Changing a minibinder against YxjL

The target was YxjL, an uncharacterized transcriptional regulatory protein from Bacillus subtilis.

Target sequence: MNKDKIRVALADDQPLVREGFRYVINAQTDMTVSGEAGDGHDIIALAKQTKPDVILMDVQMPRCSGIEAAKDIMSALPNTKIVILTTFDTEEYVFEGIRAGAVGYLLKDTLPEELIDAIRAAARGEAIFRTVTAAKIISETFRAKQQTHAEELAEPFTKRELEVLQQMAYGLRNEDIAEKLFVSESTVKTHVHRILQKCNAQDRTQAVVFAIRNGIVQ

Starting minibinder: MSRRERLRRFFRTTRFFFKLAAFAFAQEVRNSPGESPRELRRKLRRLARKFARAFRRHVREFLRNL

Computed backbone of the complex, before any changes:
């Protein structure tokens, strides 16, 4: 079975960097440099023409940043894999690279062997975020999505309904909830009825299970 | 870009290039099993000349833009 080489495009405004990459990459049996660009506009055009498997993309380039170019390329060529390779490891750049759809973010002090392995991993569709800043942002993004999901599911409930639902989850009867929240028992019954409707629950137990499982209450 | 920023970028780019160059030399050795020492030396000398030419261009462009 014949294997095609990984086609790698280089986007970096420093000709010396492109020269070094060309020699390193073209010496590998499983990859080749298919094109080069010195700015963001040129890499967008080159990518559309040549449809490389992987782009090594610098962030700071004239006229159009690598992050801006990545957004345009991902919109037009979703199968092309973009690995950002730059001197900057700021939370802003790493976050924007992830949002642009880059599969990898590496620093230019990365060992060449790790660079070569990252190209191979990117071609397979694997994520490559090998900086402390990238690891931190991925962890924080995951936690923020969990919090946002719970907040979205809680949105249909009023503040008072959430208070009642929390007491239901603690196991309090309507009489005890009324006393704790300084309302009448009939008011609590009205809130419980509304809660059951909003959870699409047939009974109190179903509503409490839904609420606890989804992080709406503790 | 300020002169200080241009200087920093020049040295970082140069450092990274020499990491790539050292790796390229090691690759040339690894990818030449069975070649005579003379043949390998010719390949390494050719590679060194190409890298020297690229680096001289890099320095010239930096100095021109000071």
């Amino acid at each position: 079975m014949n294997k095609d080489k990984i086609r790698v495009a280089l986007a970096d405004d420093q000709p010396l960097v492109r020269e070094g990459f060309r020699y390193v990459i073209n010496a590998q049996t499983d990859m080749t440099v298919s094109g080069e660009a010195g700015d963001g506009h040129d890499i967008i055009a080159l990518a559309k023409q040549t449809k490389p498997d992987v782009i090594l993309m610098d962030v700071q380039m004239p006229r159009c940043s690598g992050i801006e170019a990545a957004k345009d390329i991902m919109s037009a060529l979703p199968n092309t894999k973009i690995v950002i390779l730059t001197t900057f490891d700021t939370e802003e750049y790493v976050f924007e690279g992830i949002r642009a759809g880059a599969v990898g973010y590496l620093l230019k002090d990365t060992l060449p062997e790790e660079l070569i392995d990252a190209i191979r991993a990117a071609a397979r569709g694997e994520a490559i975020f090998r900086t402390v800043t990238a690891a931190k942002i991925i962890s924080e993004t995951f936690r923020a999505k969990q919090q946002t999901h719970a907040e979205e599911l809680a949105e249909p409930f009023t503040k008072r309904e959430l208070e009642v639902l929390q007491q239901m989850a603690y196991g309090l009867r309507n009489e005890d909830i009324a006393e704790k929240l300084f309302v009448s028992e009939s008011t609590v019954k009205t809130h419980v009825h509304r809660i059951l409707q909003k959870c699409n629950a047939q009974d109190r137990t179903q509503a409490v299970v839904f609420a606890i499982r989804n992080g709406i209450v503790q | 870009m300020s002169r200080r920023e241009r200087l920093r970028r020049f040295f970082r780019t140069t450092r990274f290039f020499f990491k790539l160059a050292a790796f390229a030399f090691a690759q040339e050795v690894r990818n030449s099993p069975g070649e005579s020492p003379r043949e390998l030396r010719r390949k390494l000398r050719r590679l060194a000349r190409k890298f020297a030419r690229a680096f001289r261009r890099h320095v010239r462009e930096f100095l021109r833009n000071l």

All structures and binding effects described here come from computation, not from measurement.

The first candidate was N31D+K50P. In the starting design, the initial reference, binder N31 hydrogen-bonded to the backbone of target A27, and K50 lay against target Y23. The pair was predicted to be harmless but no improvement, and was not kept. D31 had no lasting contact while P50 still met Y23, suggesting that the hydrogen bond was dispensable.

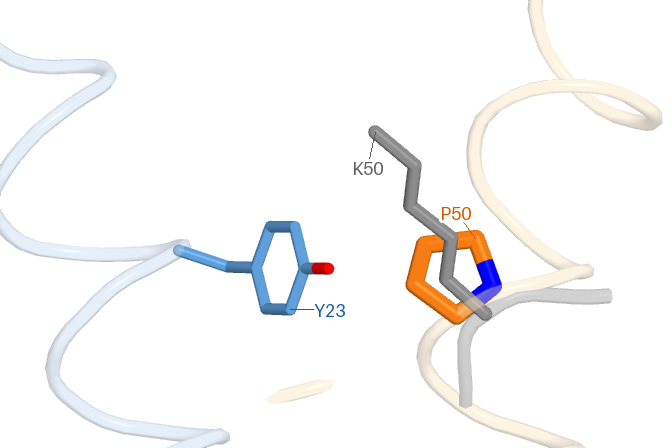
K50P beside target Y23, with the old side chain gray, the new one orange and target residues blue. Only one of the repeated predictions is pictured each time, with dashes for its possible hydrogen bonds; some don't hold up in repeat predictions, and the text doesn't count them.

Next came T13H+K50L, at binder positions touching target Q14 and Y23, respectively. It ranked slightly higher and became the reference. H13 kept Q14, reached target V17 and T87, and hydrogen-bonded to K108, while L50 added target E19. Broader contact at either position could account for the gain.

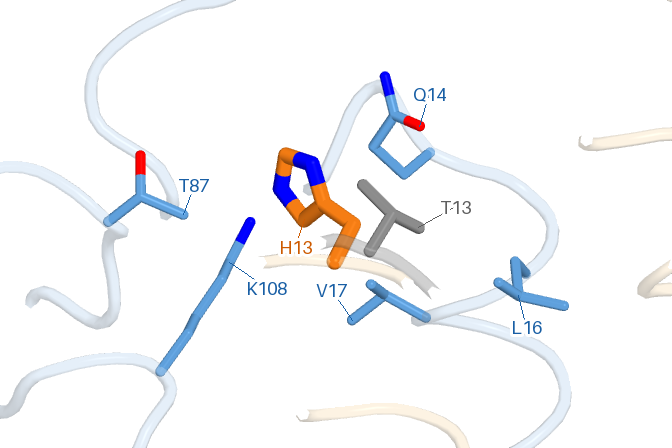
T13H among target Q14, V17, T87 and K108.

L20Y replaced a binder leucine nestled among target G20, F21, V24 and P112. It was predicted to bind far worse and was dropped. The tyrosine reached target L115 and hydrogen-bonded to the T110 backbone, but binder R12 and H13 lost contacts with target T87. With these neighbours, fitting the larger ring may have displaced the helix.

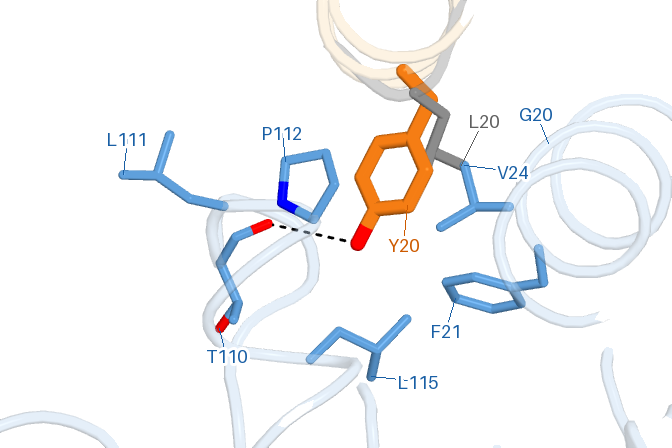
L20Y among target F21, V24, T110, P112 and L115.

H13T+F16L removed the histidine spanning target Q14 to K108 and a phenylalanine touching target V17, F21, L85 and K108. It ranked level with the reference, which stayed. T13 hydrogen-bonded to Q14, and the leucine retained V17 and K108. New salt bridges from binder R15 and K19 to target D109 may have offset the reduced packing.

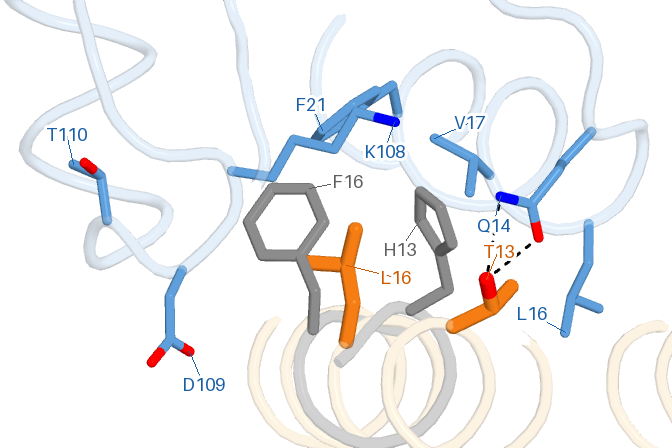
H13T+F16L near target Q14, V17, F21 and K108.

L20Y+F51L again replaced the leucine beside target F21 and V24, along with a phenylalanine resting on target E19 and Y23. The combination was predicted to be very harmful and was discarded. Y20 made the same contacts as before, and L51 kept only Y23. Since L20Y alone had a similar effect, the tyrosine was the likely cause.

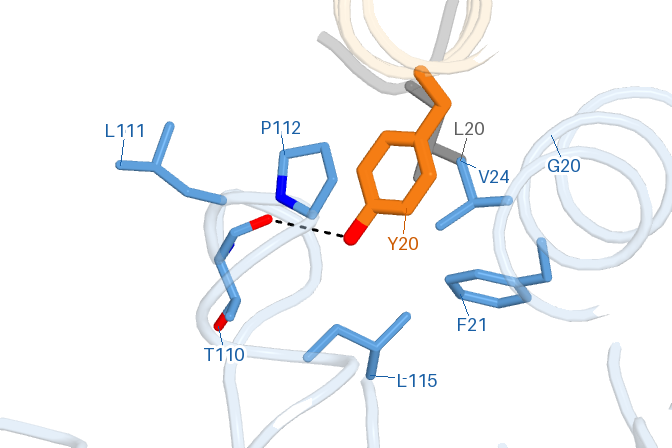
L20Y with target G20, F21, T110 and L115.

In R6K+H13V, binder R6 had no stable partner, whereas H13 touched target Q14, V17, T87 and K108. Predicted binding was about the same, so the reference held. K6 likewise found no partner, and V13 met only Q14. The histidine's wider reach was apparently not essential.

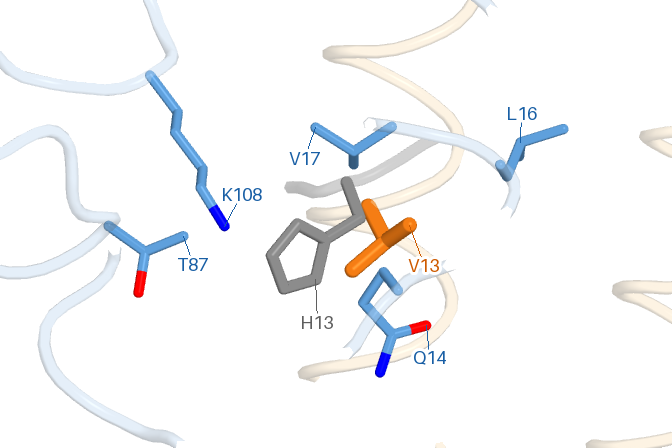
H13V near target Q14, V17, T87 and K108.

H13V+F51L+A54P+F55L changed that histidine and part of the binder's second helix, where F51 touched target E19 and Y23, A54 touched E19, and F55 touched target L16. The set was predicted to be harmless, with no gain to carry forward. V13 met target Q14, L51 kept Y23, and V13, P54 and L55 all contacted target L16. This face seemed tolerant, even of proline, which often disrupts helices.

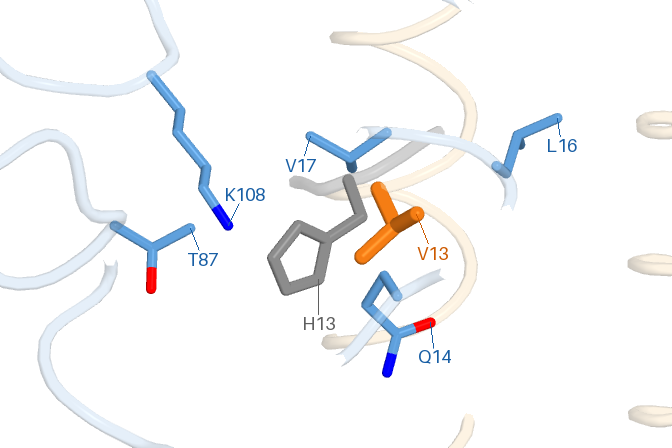
H13V beside target Q14, L16 and V17.

R9H+H13G replaced an arginine salt-bridged to target D13 and removed the side chain reaching target T87 and K108. This candidate was predicted to bind better and became the reference. H9 hydrogen-bonded to target D13 and lay against Q14, while G13 only grazed target Q14 and V17. Glycine may have left room for H9 to settle, although neither change was tested alone.

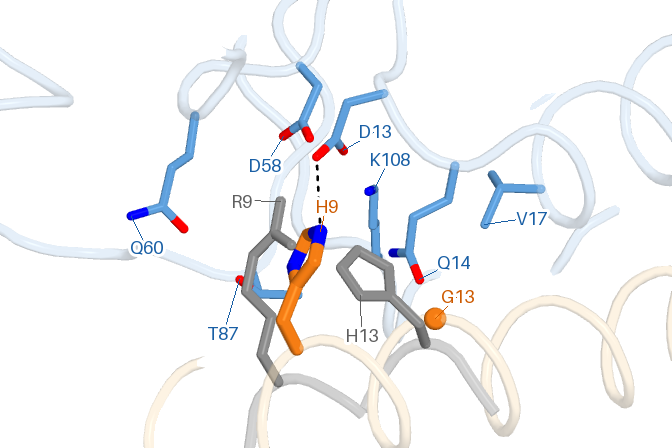
R9H+H13G around target D13, Q14, V17 and K108.

H9R+L20Y exchanged the histidine at target D13 and Q14 and the leucine beside target F21 and V24. It ranked far lower and was set aside. R9 regained its salt bridge and Y20 reached target L115, but binder F16 lost target L85 and K108. That hints at competition between the rings at binder positions 16 and 20, though losing H9 may also have mattered.

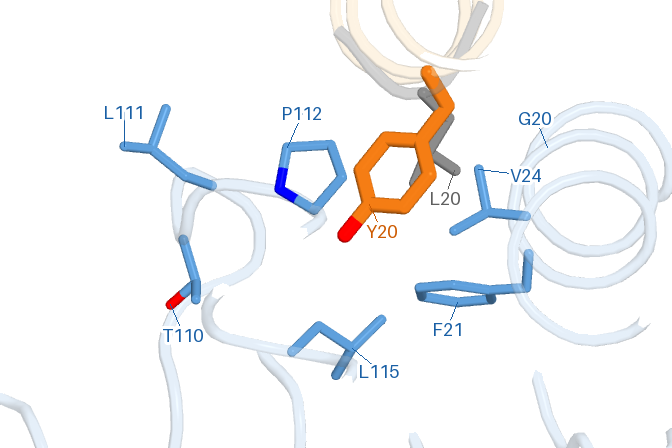
L20Y against target F21, V24, P112 and L115.

Then came F16L+L20Y+A54P+R56A. Binder F16 and L20 shared the hydrophobic patch around target F21, A54 touched target E19, and R56 had no consistent contact. The candidate ranked slightly higher, and all four changes were kept. Binder L16 contacted target V17, F21 and K108, Y20 added target L115, and binder K19 gained a salt bridge to D109. P54 stayed on E19, and A56 remained free. Shrinking position 16 plausibly made room for the tyrosine, but the accompanying changes prevent a firm assignment.

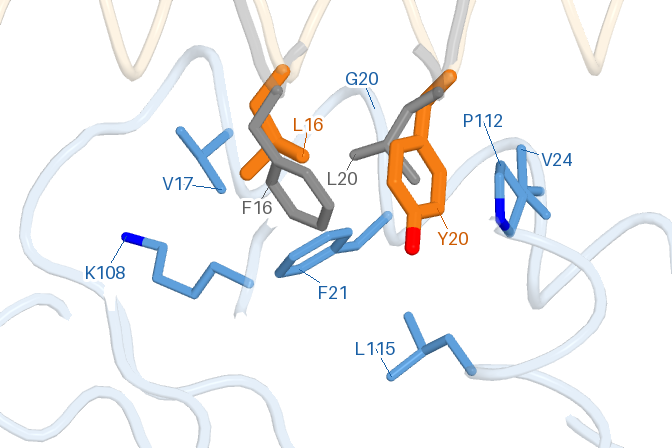
F16L+L20Y among target V17, F21, K108 and L115.

F55L altered a single binder residue lying against target L16. It was predicted to be slightly helpful and joined the reference. The leucine touched the same residue and no other contacts shifted, so the contacts do not explain the gain.

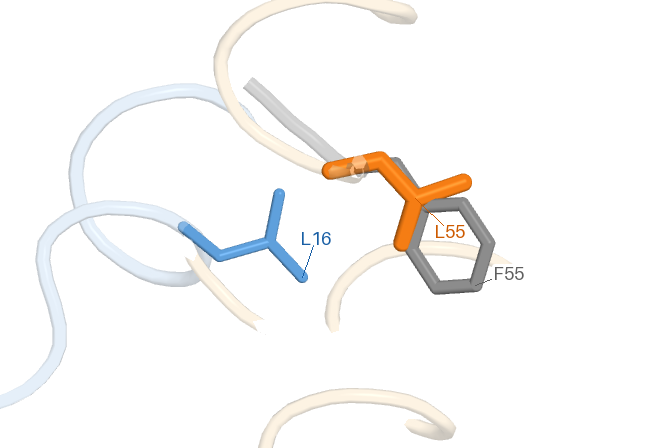
F55L beside target L16.

In R4P+H9R+G13V+F51L, binder R4 had no regular partner, H9 hydrogen-bonded to target D13 and Q14, G13 skimmed target Q14 and V17, and F51 met target Y23. The ranking hardly moved, and the reference stayed. P4 remained free, R9 formed a salt bridge with D13, V13 contacted target Q14, L16 and V17, and L51 kept Y23. Arginine with valine appeared to be a workable alternative to histidine with glycine.

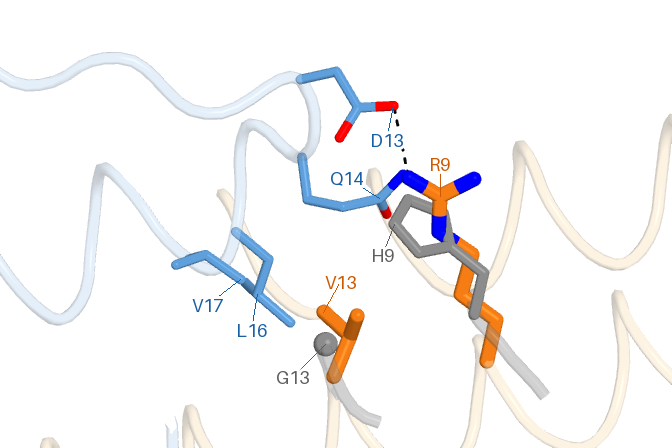
H9R+G13V near target D13, Q14, L16 and V17.

G13V+K19A+Y20L+E28L changed the glycine near target Q14, the lysine bonded to target D109, the tyrosine reaching target L115, and a glutamate brushing target Y23. It was predicted to bind worse and was not adopted. V13 met target Q14 and L16, but A19 lost D109, L20 lost L115, and L28 had no lasting contact. Binder H9 also lost hydrogen bonds to target D13 and Q14. Any of these losses could have contributed.

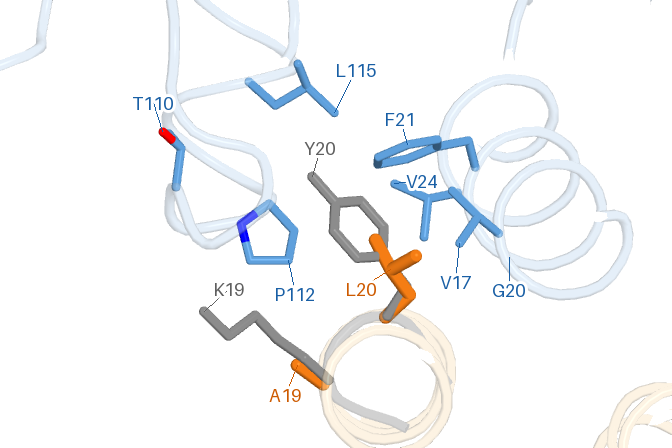
Y20L+K19A near target F21, V24, P112 and L115.

G13V+F51L replaced the glycine skimming target Q14 and V17 and the phenylalanine on target Y23. It ranked lower, leaving the reference in place. V13 touched target Q14 and L16, L51 retained Y23, and binder H9 again lost hydrogen bonds to D13 and Q14. Both changes had been tolerated in designs with R9, so valine probably interfered with the shorter histidine's close approach.

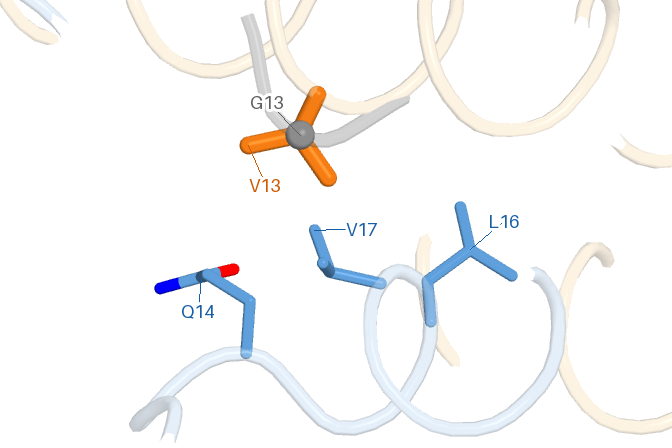
G13V beside target Q14, L16 and V17.

A24V enlarged a binder alanine that sat against target Y23. The change was predicted to be harmful and was rejected. The valine added contact with target V24, but binder R12, L47 and L55 lost target F88, Y23 and L16, respectively. A branched side chain here may have wedged the surfaces apart.

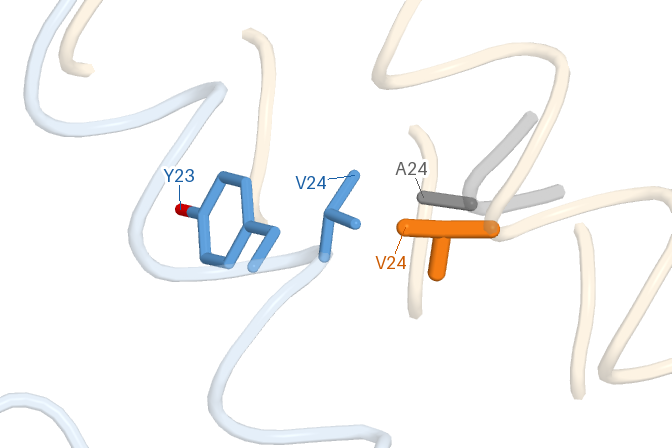
A24V against target Y23 and V24.

The best design was therefore the reference established by F55L. It carried R9H+T13G+F16L+L20Y+K50L+A54P+F55L+R56A relative to the start, ranked far higher than that design, and had a confidently predicted interface.

Final sequence: MSRRERLRHFFRGTRLFFKYAAFAFAQEVRNSPGESPRELRRKLRRLARLFARPLARHVREFLRNL

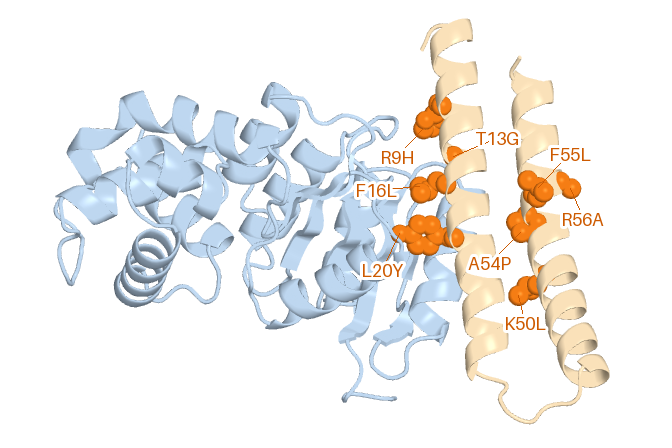
The final complex, with the target pale blue, the binder pale orange and side chains that differ from the start as orange spheres.

Against YxjL, the predictions favor a first helix that lays hydrophobic side chains at binder positions 16, 17, 20 and 23 across the target surface around V17, G20, F21, V24 and P112. Polar contacts border this core, with binder H9 at target D13 and Q14, K19 at target D109, and Q27 at target Q28. The second helix covers target L16, E19 and Y23, mostly with nonpolar residues at binder positions 47, 50, 51, 54 and 55. It tolerated several substitutions, with leucine slightly preferred to phenylalanine at 55.

The predictions also favor matching the sizes of neighbours. Tyrosine at binder position 20 fared well only alongside leucine at 16, and histidine at 9 fared best with glycine at 13. The choices to avoid in the binder are Y20 with F16, V13 with H9, and valine in place of the small alanine at 24. Each added local contact while costing contacts elsewhere.